# Side-chain substitutions in an antibody Fv against a Helicobacter Spx/MgsR regulator

A protein surface rich in lysine poses an awkward chemical problem. Each lysine offers a charged tip on a flexible hydrocarbon stem, and burying that tip costs favourable interactions with water. The site examined here, on an Spx/MgsR family transcriptional regulator from Helicobacter, mixed lysines with neutral polar and hydrophobic residues across helices and loops.

Target sequence: MKKCAKIYGIRNCGSVQKALKFLELANVRYDFIDFKLNPPSQADITRWCEIFGIESLLNSKGMTYKKLGLGKQNLNLEDKLKQIEQHPTLIKRPIIEIYETLDTKQPKEFLIGFDETKYKATFSDS

Starting antibody Fv: VH: QVQLQQSGAELVRPGTSVKMSCKAAGYSFDDYWLGWIKQRPGHGLEWIGDIEPFDGITNYNEKFKVKATLTADTSSVTAYMQLSSLTSEDSAIYYCTRYEQSGLQYWGQGTLVTVSA VL: DIVMTQSPSSLAMSVGQKVTLSCKSSQSLFDENDGEDLLAWYQQKPGQSPKMLVYFASTRASGVPDRFIGSGSGTDFTLTISSVQAEDLADYFCQQDAGTSTTFGAGTKLELK

Predicted complex (target, then binder):
Amino acid sequence: MKKCAKIYGIRNCGSVQKALKFLELANVRYDFIDFKLNPPSQADITRWCEIFGIESLLNSKGMTYKKLGLGKQNLNLEDKLKQIEQHPTLIKRPIIEIYETLDTKQPKEFLIGFDETKYKATFSDS
Amino acid sequence: QVQLQQSGAELVRPGTSVKMSCKAAGYSFDDYWLGWIKQRPGHGLEWIGDIEPFDGITNYNEKFKVKATLTADTSSVTAYMQLSSLTSEDSAIYYCTRYEQSGLQYWGQGTLVTVSA
Amino acid sequence: DIVMTQSPSSLAMSVGQKVTLSCKSSQSLFDENDGEDLLAWYQQKPGQSPKMLVYFASTRASGVPDRFIGSGSGTDFTLTISSVQAEDLADYFCQQDAGTSTTFGAGTKLELK
Repeated sequence: MKKCAKIYGIRNCGSVQKALKFLELANVRYDFIDFKLNPPSQADITRWCEIFGIESLLNSKGMTYKKLGLGKQNLNLEDKLKQIEQHPTLIKRPIIEIYETLDTKQPKEFLIGFDETKYKATFSDS
Repeated sequence: QVQLQQSGAELVRPGTSVKMSCKAAGYSFDDYWLGWIKQRPGHGLEWIGDIEPFDGITNYNEKFKVKATLTADTSSVTAYMQLSSLTSEDSAIYYCTRYEQSGLQYWGQGTLVTVSA
Repeated sequence: DIVMTQSPSSLAMSVGQKVTLSCKSSQSLFDENDGEDLLAWYQQKPGQSPKMLVYFASTRASGVPDRFIGSGSGTDFTLTISSVQAEDLADYFCQQDAGTSTTFGAGTKLELK
């Protein structure tokens, strides 16, 4: 059975487009979850923070982080998570949840950002 | 390649409004903030504000908060600025720019607004 | 708001001379996230849009000649043109982008004799 995926992000984002192109060429079945149409819930954000850590999840090098002045506010973890819920562009993109089969209810593997080497390693044994 | 194509020059009367456009090409429009810069002869460059096209979040210079309204339309890949209650002090060239972490690498060609009675 | 003070306001030079332009900010421009001073220099020739010459205080933008040298840190910054060329006739602006707002210096007009 081939792995399948949920990929979260913003469709016009360059790293998301690279990830989608990779999944298409690798014949990976996926559902794309657009943050604009389906903003992540606080539960989603908390789950991803537990998986990736806040420093990996938060796009602190991005323009939204800079323009909102978040680096100057001495935010604790709870405040950072609230900011991410209010401003999904703070999330490092894409986030990929990987399922062993179409019938699997819980993801087994997780990716954040586009990294072709990691993608090849993750999807090559399907 | 990144391109910002601005709408043409405007000759307008005092007390009216004007809306200008900045059409983007060659990059992921939703990923970058777009800024607007005013330039009058002898007054240098003034930042008006910027917009994040994904959410429509805006960040205004307080001086321009009542004067300018920034919007973005992701379906047409175009940002807009409306200037209200025009006076002769609004006669200027207005640039759109794309924000980079490094600075303002990409600029539109400018829109000349002339406010004349 | 961070106030940007440029000097001199204008300068007349001969081809081949060294030019030094000063830009001072009312606050430090150092950004902890980038590890850089968020200061850029722009050149604007008559009838044209501004062109970025230097970013992060000292990093030359792509395609910019080696004679344009940015230096400084914190609150004191310099743009040096090591050997002025005829095509360098322009206005020069510094810009801070260290806060939620951005501001420009008043500019330096470079004229050639």

Residues were numbered sequentially along each chain, without an antibody numbering scheme. All structures and binding outcomes came from computational prediction, and none was measured. Each variant was compared with the template, meaning the best design at that point.

## 1. Heavy-chain E52H

Heavy-chain Glu52, in CDR-H2, only grazed the target's Thr64 and Thr89. Compared with the template, the binder carrying E52H showed essentially no change in predicted affinity and was not retained. The histidine rested against Thr89, and heavy-chain Ser102 gained a hydrogen bond to the target's Lys66, but these additions apparently mattered little.

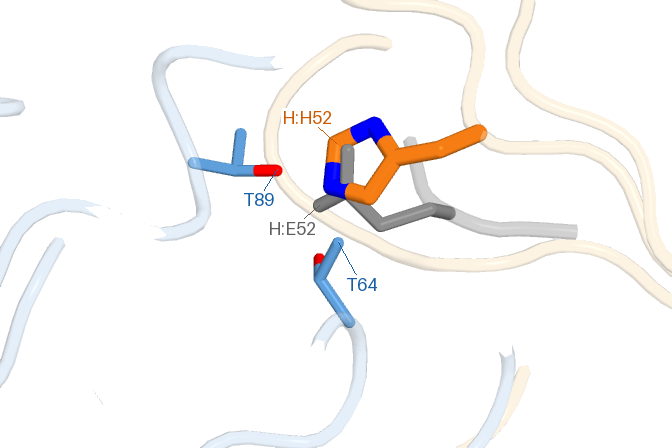
Heavy-chain E52H beside Thr64 and Thr89, with the old side chain in gray, the new one in orange and target residues in blue. In every panel, a dashed line is a polar contact in that particular model; the text counts only contacts that most of the models share.

## 2. Heavy-chain D30M

Heavy-chain Asp30, in CDR-H1, lay at the fringe of the target's Ile10 and Asn12. Introduced into the template, D30M produced no net change in modelled binding and was set aside. The methionine leaned on the target's Lys36, perhaps gaining only enough nonpolar contact to offset the loss of a negative charge near that lysine.

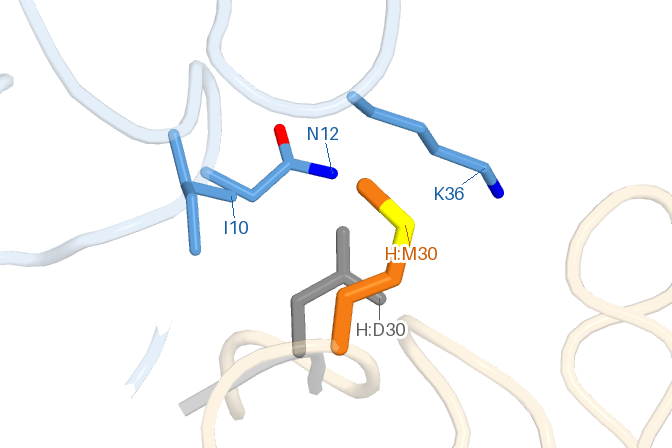
Heavy-chain D30M with target residues Ile10, Asn12 and Lys36.

## 3. Heavy-chain W33F

Heavy-chain Trp33, in CDR-H1, lay against the target's Met63, Thr64 and Lys67 and hydrogen-bonded to Thr64. W33F was expected to weaken the complex and was rejected. The variant could not be placed reliably on the target, so its contacts were unknown. Phenylalanine is smaller than tryptophan and lacks the indole NH, and either difference could have been responsible.

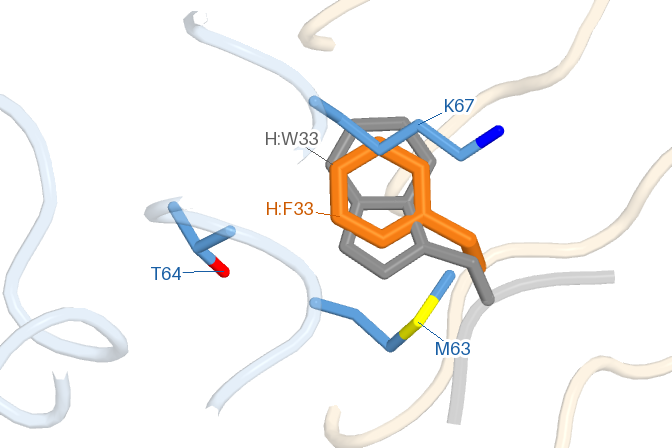
Heavy-chain W33F with target residues Met63, Thr64 and Lys67.

## 4. Light-chain T100P

Light-chain Thr100, in CDR-L3, made only glancing contact with the target's Lys67, Leu68 and Gly69. Predicted engagement of the target by the T100P variant remained about the same, and the template stood. The proline's backbone formed a hydrogen bond to Lys67, suggesting that the loop accommodated the rigid ring without profiting from it.

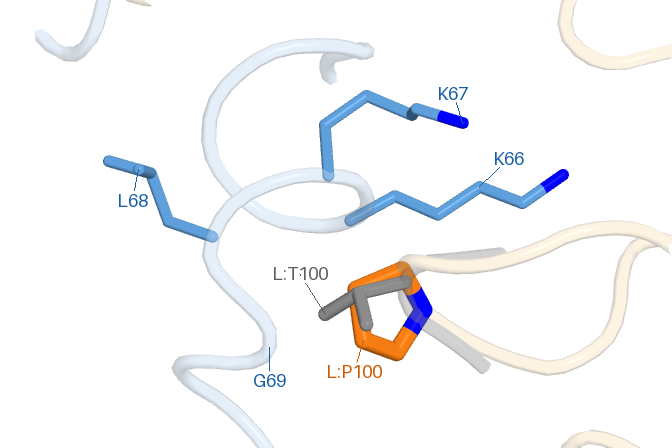
Light-chain T100P beside target residues Lys66 to Gly69.

## 5. Light-chain D34W

Light-chain Asp34, in CDR-L1, had no persistent contact with the target. Relative to the template, the binder carrying D34W showed a gain in predicted affinity and became the new template.

The tryptophan lay across the target's Lys61, Met63 and Lys66. Light-chain Asn33 and Leu38 reached the target's Ser60 and Lys66, respectively. Heavy-chain Asn59 gained a hydrogen bond to the backbone of the target's Lys67, while heavy-chain Asp50 lost its packing against that lysine. The broad indole probably suited the methionine and the hydrocarbon stems of the lysines, covering surface that the short aspartate had left unused.

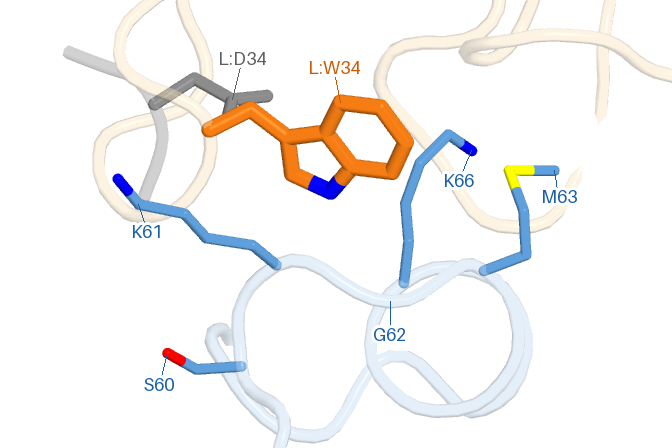
Light-chain D34W with target residues Ser60, Lys61, Gly62, Met63 and Lys66.

## 6. Heavy-chain Y99D

Heavy-chain Tyr99, in CDR-H3, contacted the target's Met63 and Lys67 and hydrogen-bonded to the latter. Placed in the template, Y99D produced a loss in computed binding and was discarded.

The aspartate formed a salt bridge with Lys67 but no longer reached Met63. Heavy-chain Asp50 regained its packing against Lys67, and heavy-chain Gln101 bonded to the backbone of the target's Lys61. However, light-chain Asp97 lost its salt bridge to Lys67, and light-chain Leu38 and Gly99 lost contacts with the target's Lys66. The new charge seemed merely to compete for an already paired lysine, at the cost of an aromatic ring.

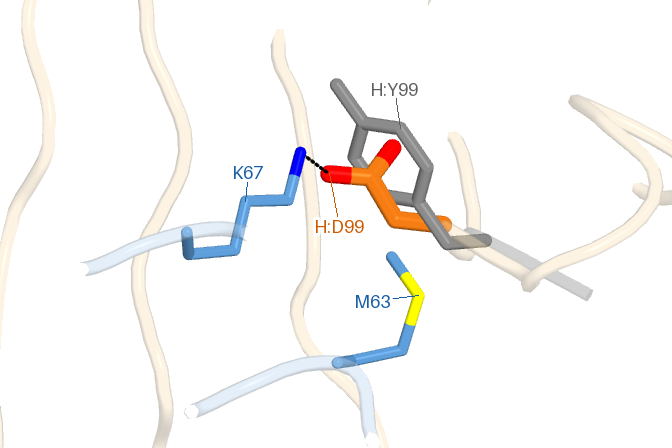
Heavy-chain Y99D with target residues Met63 and Lys67.

## 7. Heavy-chain S28F

Heavy-chain Ser28, in CDR-H1, touched and hydrogen-bonded to the target's Asn12. S28F was expected to strengthen the complex, and the variant became the template.

The phenylalanine gave up that bond but spread over the target's Asn12, Cys13, Gly14 and Gln17. Heavy-chain Asp30 exchanged a salt bridge with the target's Lys36 for contact with Ile10 and Asn12, and the backbone of heavy-chain Phe54 bonded to Lys36. Glycine leaves the main chain exposed, which plausibly let a flat ring settle closely where the target's loop entered a helix.

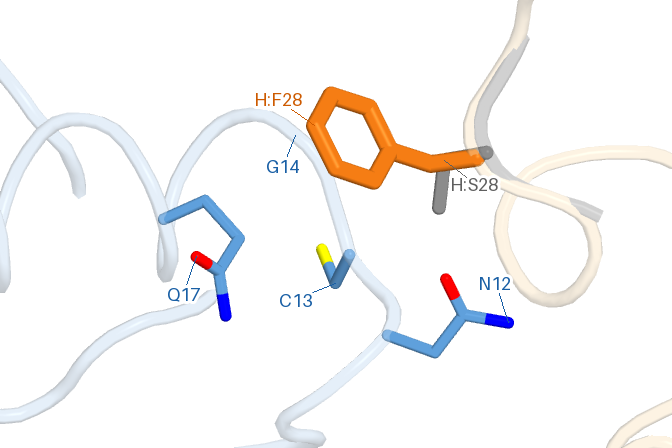
Heavy-chain S28F with target residues Asn12, Cys13, Gly14 and Gln17, the old binder being laid onto the new pose.

## 8. Heavy-chain N59W

Heavy-chain Asn59, in CDR-H2, hydrogen-bonded to the backbone of the target's Lys67. Modelled engagement of the target by the N59W variant waned, so the asparagine was kept.

The tryptophan reached the target's Leu68 but lost the backbone bond. Heavy-chain Asp50 and Thr74 gained contacts with the target's Lys67 and Lys36, respectively, yet heavy-chain Tyr99 lost its packing against Lys67, as did light-chain Trp34 and Asp97 against Lys66. The added bulk may have disturbed the fit around both of these adjacent lysines.

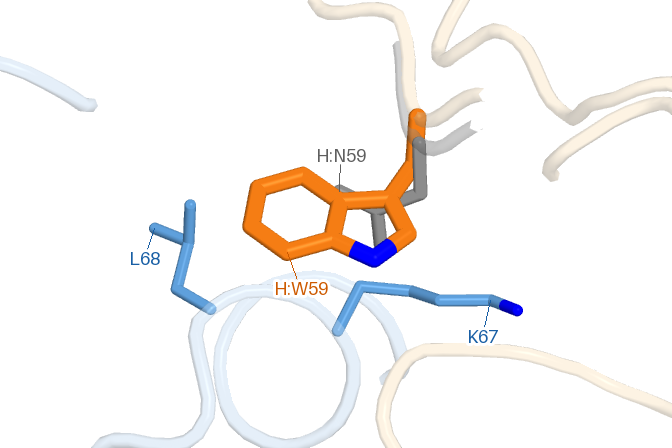
Heavy-chain N59W with target residues Lys67 and Leu68.

## 9. Light-chain T100P

In the template now containing both added aromatics, light-chain Thr100 skirted the target's Lys66 to Gly69. The binder carrying T100P showed no appreciable change in predicted affinity and was not adopted. The proline touched Lys67 and Gly69 and bonded to Lys67 through its backbone. Meanwhile, light-chain Asp97 and Gly99 lost contacts with Lys66, and light-chain Ala98 lost its backbone bond to the target's Lys72. Gains and losses within the loop apparently cancelled.

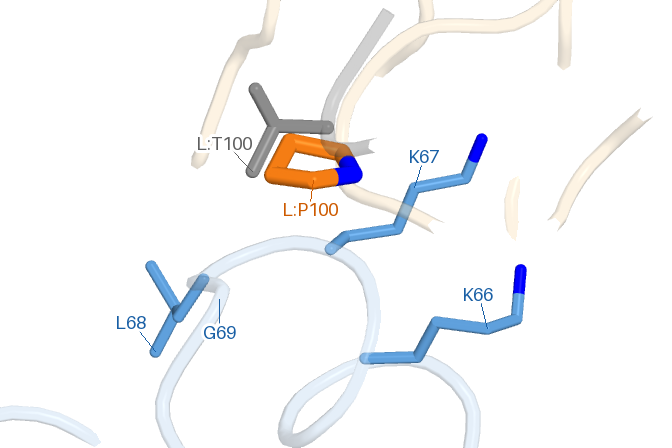
Light-chain T100P with target residues Lys66, Lys67, Leu68 and Gly69.

## 10. Heavy-chain F28D

Heavy-chain Phe28 covered the target's Asn12, Cys13, Gly14 and Gln17. Introduced into the template, F28D produced a loss in predicted binding, and the phenylalanine stayed.

The aspartate still touched Asn12 and Cys13 and bonded to the Gly14 backbone, but fell short of Gln17. Heavy-chain Asp30 and Phe54 lost the contacts that had arrived with Phe28, while heavy-chain Thr74 bonded to the target's Lys36. Since serine and aspartate each made a hydrogen bond here yet trailed phenylalanine, broad coverage appeared to matter more than polar pairing.

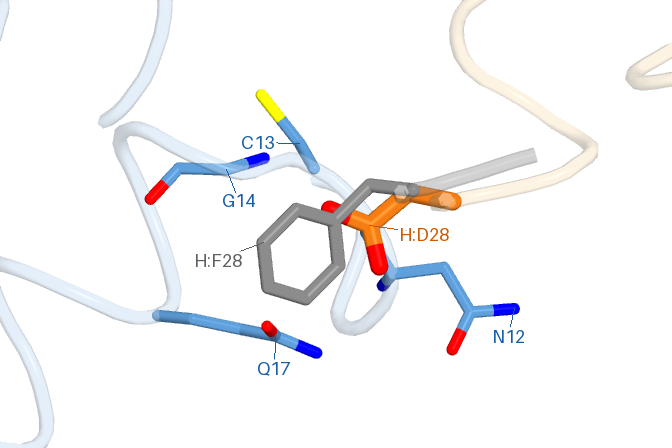
Heavy-chain F28D with target residues Asn12, Cys13, Gly14 and Gln17.

## 11. Light-chain A98L

Light-chain Ala98, in CDR-L3, hydrogen-bonded through its backbone to the target's Lys72. A98L was expected to leave the stability of the complex unchanged and was not carried forward. The leucine found no lasting partner, and light-chain Leu38, Asp97 and Gly99 each lost a contact with the target's Lys66. The contacts did not explain why these losses were tolerated.

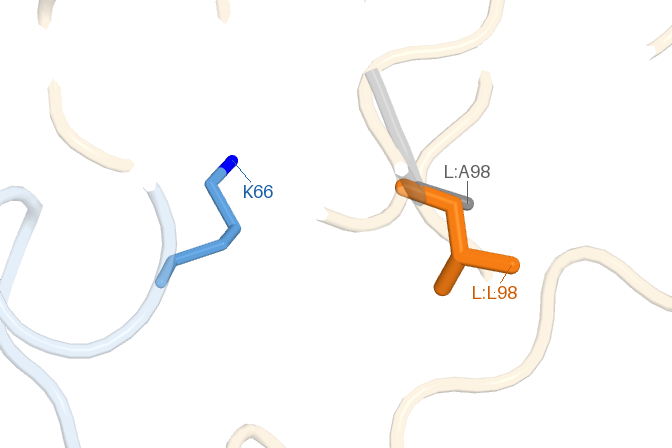
Light-chain A98L near target residue Lys66.

## 12. Heavy-chain D55E

Heavy-chain Asp55, in CDR-H2, only brushed the target's Gln86, His87 and Pro88. Predicted engagement of the target by the D55E variant intensified, making it the new template.

The glutamate lay against His87 and Thr89 and hydrogen-bonded to both, including the Thr89 backbone, although heavy-chain Phe54 lost contact with Pro88. Because the charge was conserved, the likely cause was reach: one more methylene brought the carboxylate within bonding distance of the target's donors.

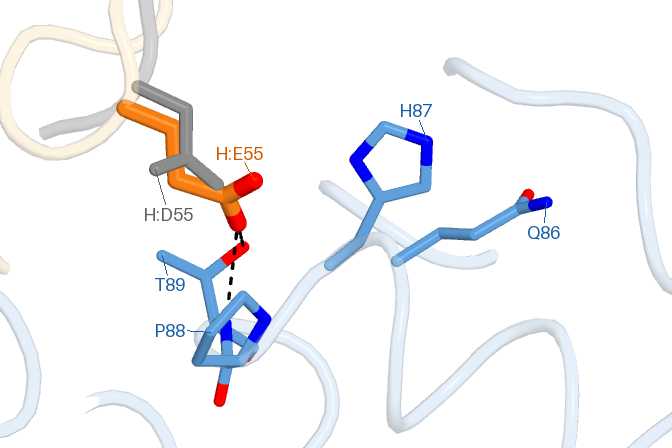
Heavy-chain D55E with target residues Gln86, His87, Pro88 and Thr89.

## 13. Heavy-chain L34M

Heavy-chain Leu34, in CDR-H1, made no sustained contact with the target. Compared with the template, the binder carrying L34M showed about the same computed affinity and was not retained. The methionine also stayed clear of the target, as would fit a conservative exchange at a position that usually faces the antibody core.

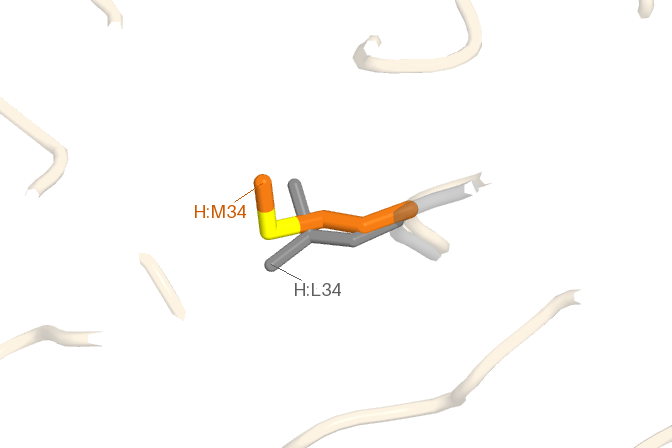
Heavy-chain L34M, with no target residue close enough to be drawn.

## 14. Light-chain A98L

In the template containing heavy-chain Glu55, light-chain Ala98 only grazed the target's Lys66 and Lys72. Here A98L produced no net change in modelled binding and was set aside. The leucine scarcely reached Lys72, and light-chain Gly99 lost its backbone bond to Lys66. The larger side chain seemed to have little surface to cover.

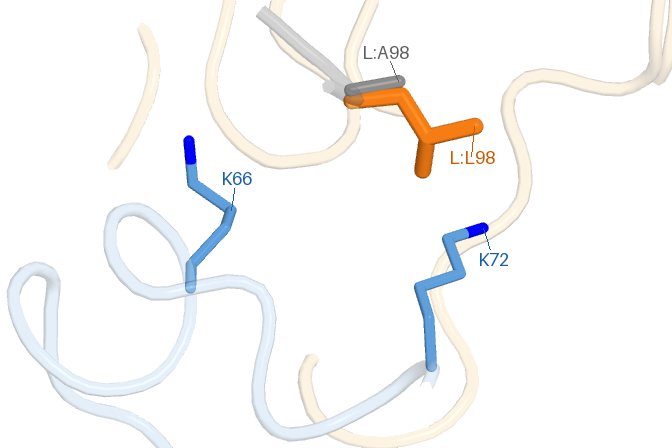
Light-chain A98L with target residues Lys66 and Lys72.

## 15. Light-chain G35D

Light-chain Gly35, in CDR-L1, formed no stable contact with the target. G35D was expected to leave the complex about as strong as before, and the template stood. The aspartate likewise found no partner, suggesting that a negative charge merely in the vicinity of a basic surface added little.

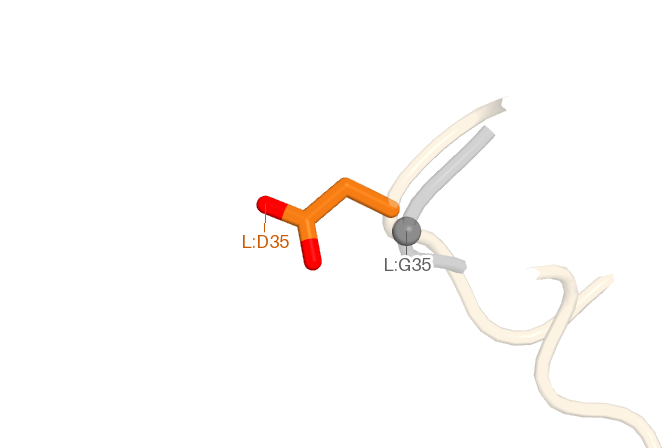
Light-chain G35D, with no target residue near enough to be shown.

## The best design and what the target favoured

The best design combined light-chain D34W with heavy-chain S28F and D55E. Its interface was modelled with confidence, and its predicted binding was far better than that of the starting Fv.

Final sequence: VH: QVQLQQSGAELVRPGTSVKMSCKAAGYFFDDYWLGWIKQRPGHGLEWIGDIEPFEGITNYNEKFKVKATLTADTSSVTAYMQLSSLTSEDSAIYYCTRYEQSGLQYWGQGTLVTVSA VL: DIVMTQSPSSLAMSVGQKVTLSCKSSQSLFDENWGEDLLAWYQQKPGQSPKMLVYFASTRASGVPDRFIGSGSGTDFTLTISSVQAEDLADYFCQQDAGTSTTFGAGTKLELK

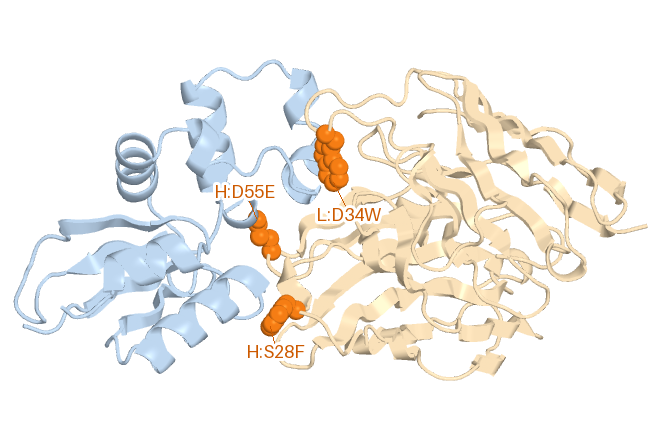
The whole final complex, with the target in pale blue, the binder in pale orange and side chains that differ from the start as orange spheres.

The predictions favoured aromatic side chains around the target's Met63 and its neighbouring lysines, supplied by heavy-chain Trp33 and Tyr99 and light-chain Trp34. They also favoured a ring at heavy-chain position 28, over the target's Asn12 to Gly14 and Gln17. Heavy-chain Phe54 covered the target's Ile10, Phe35, Lys36 and Thr89, while heavy-chain Asp50 paired with Lys67 and light-chain Asp97 with both Lys66 and Lys67, although these three were never substituted.

Polar residues were favoured where their length fitted a specific partner: glutamate at heavy-chain position 55 for the target's His87 and Thr89, and asparagine at heavy-chain position 59 for the Lys67 backbone. The predictions argued against shrinking heavy-chain Trp33, trading the rings at heavy-chain positions 28 and 99 for aspartate, or crowding heavy-chain position 59 with tryptophan. Bulk or charge added without a surface to cover or a partner to bond brought no predicted benefit.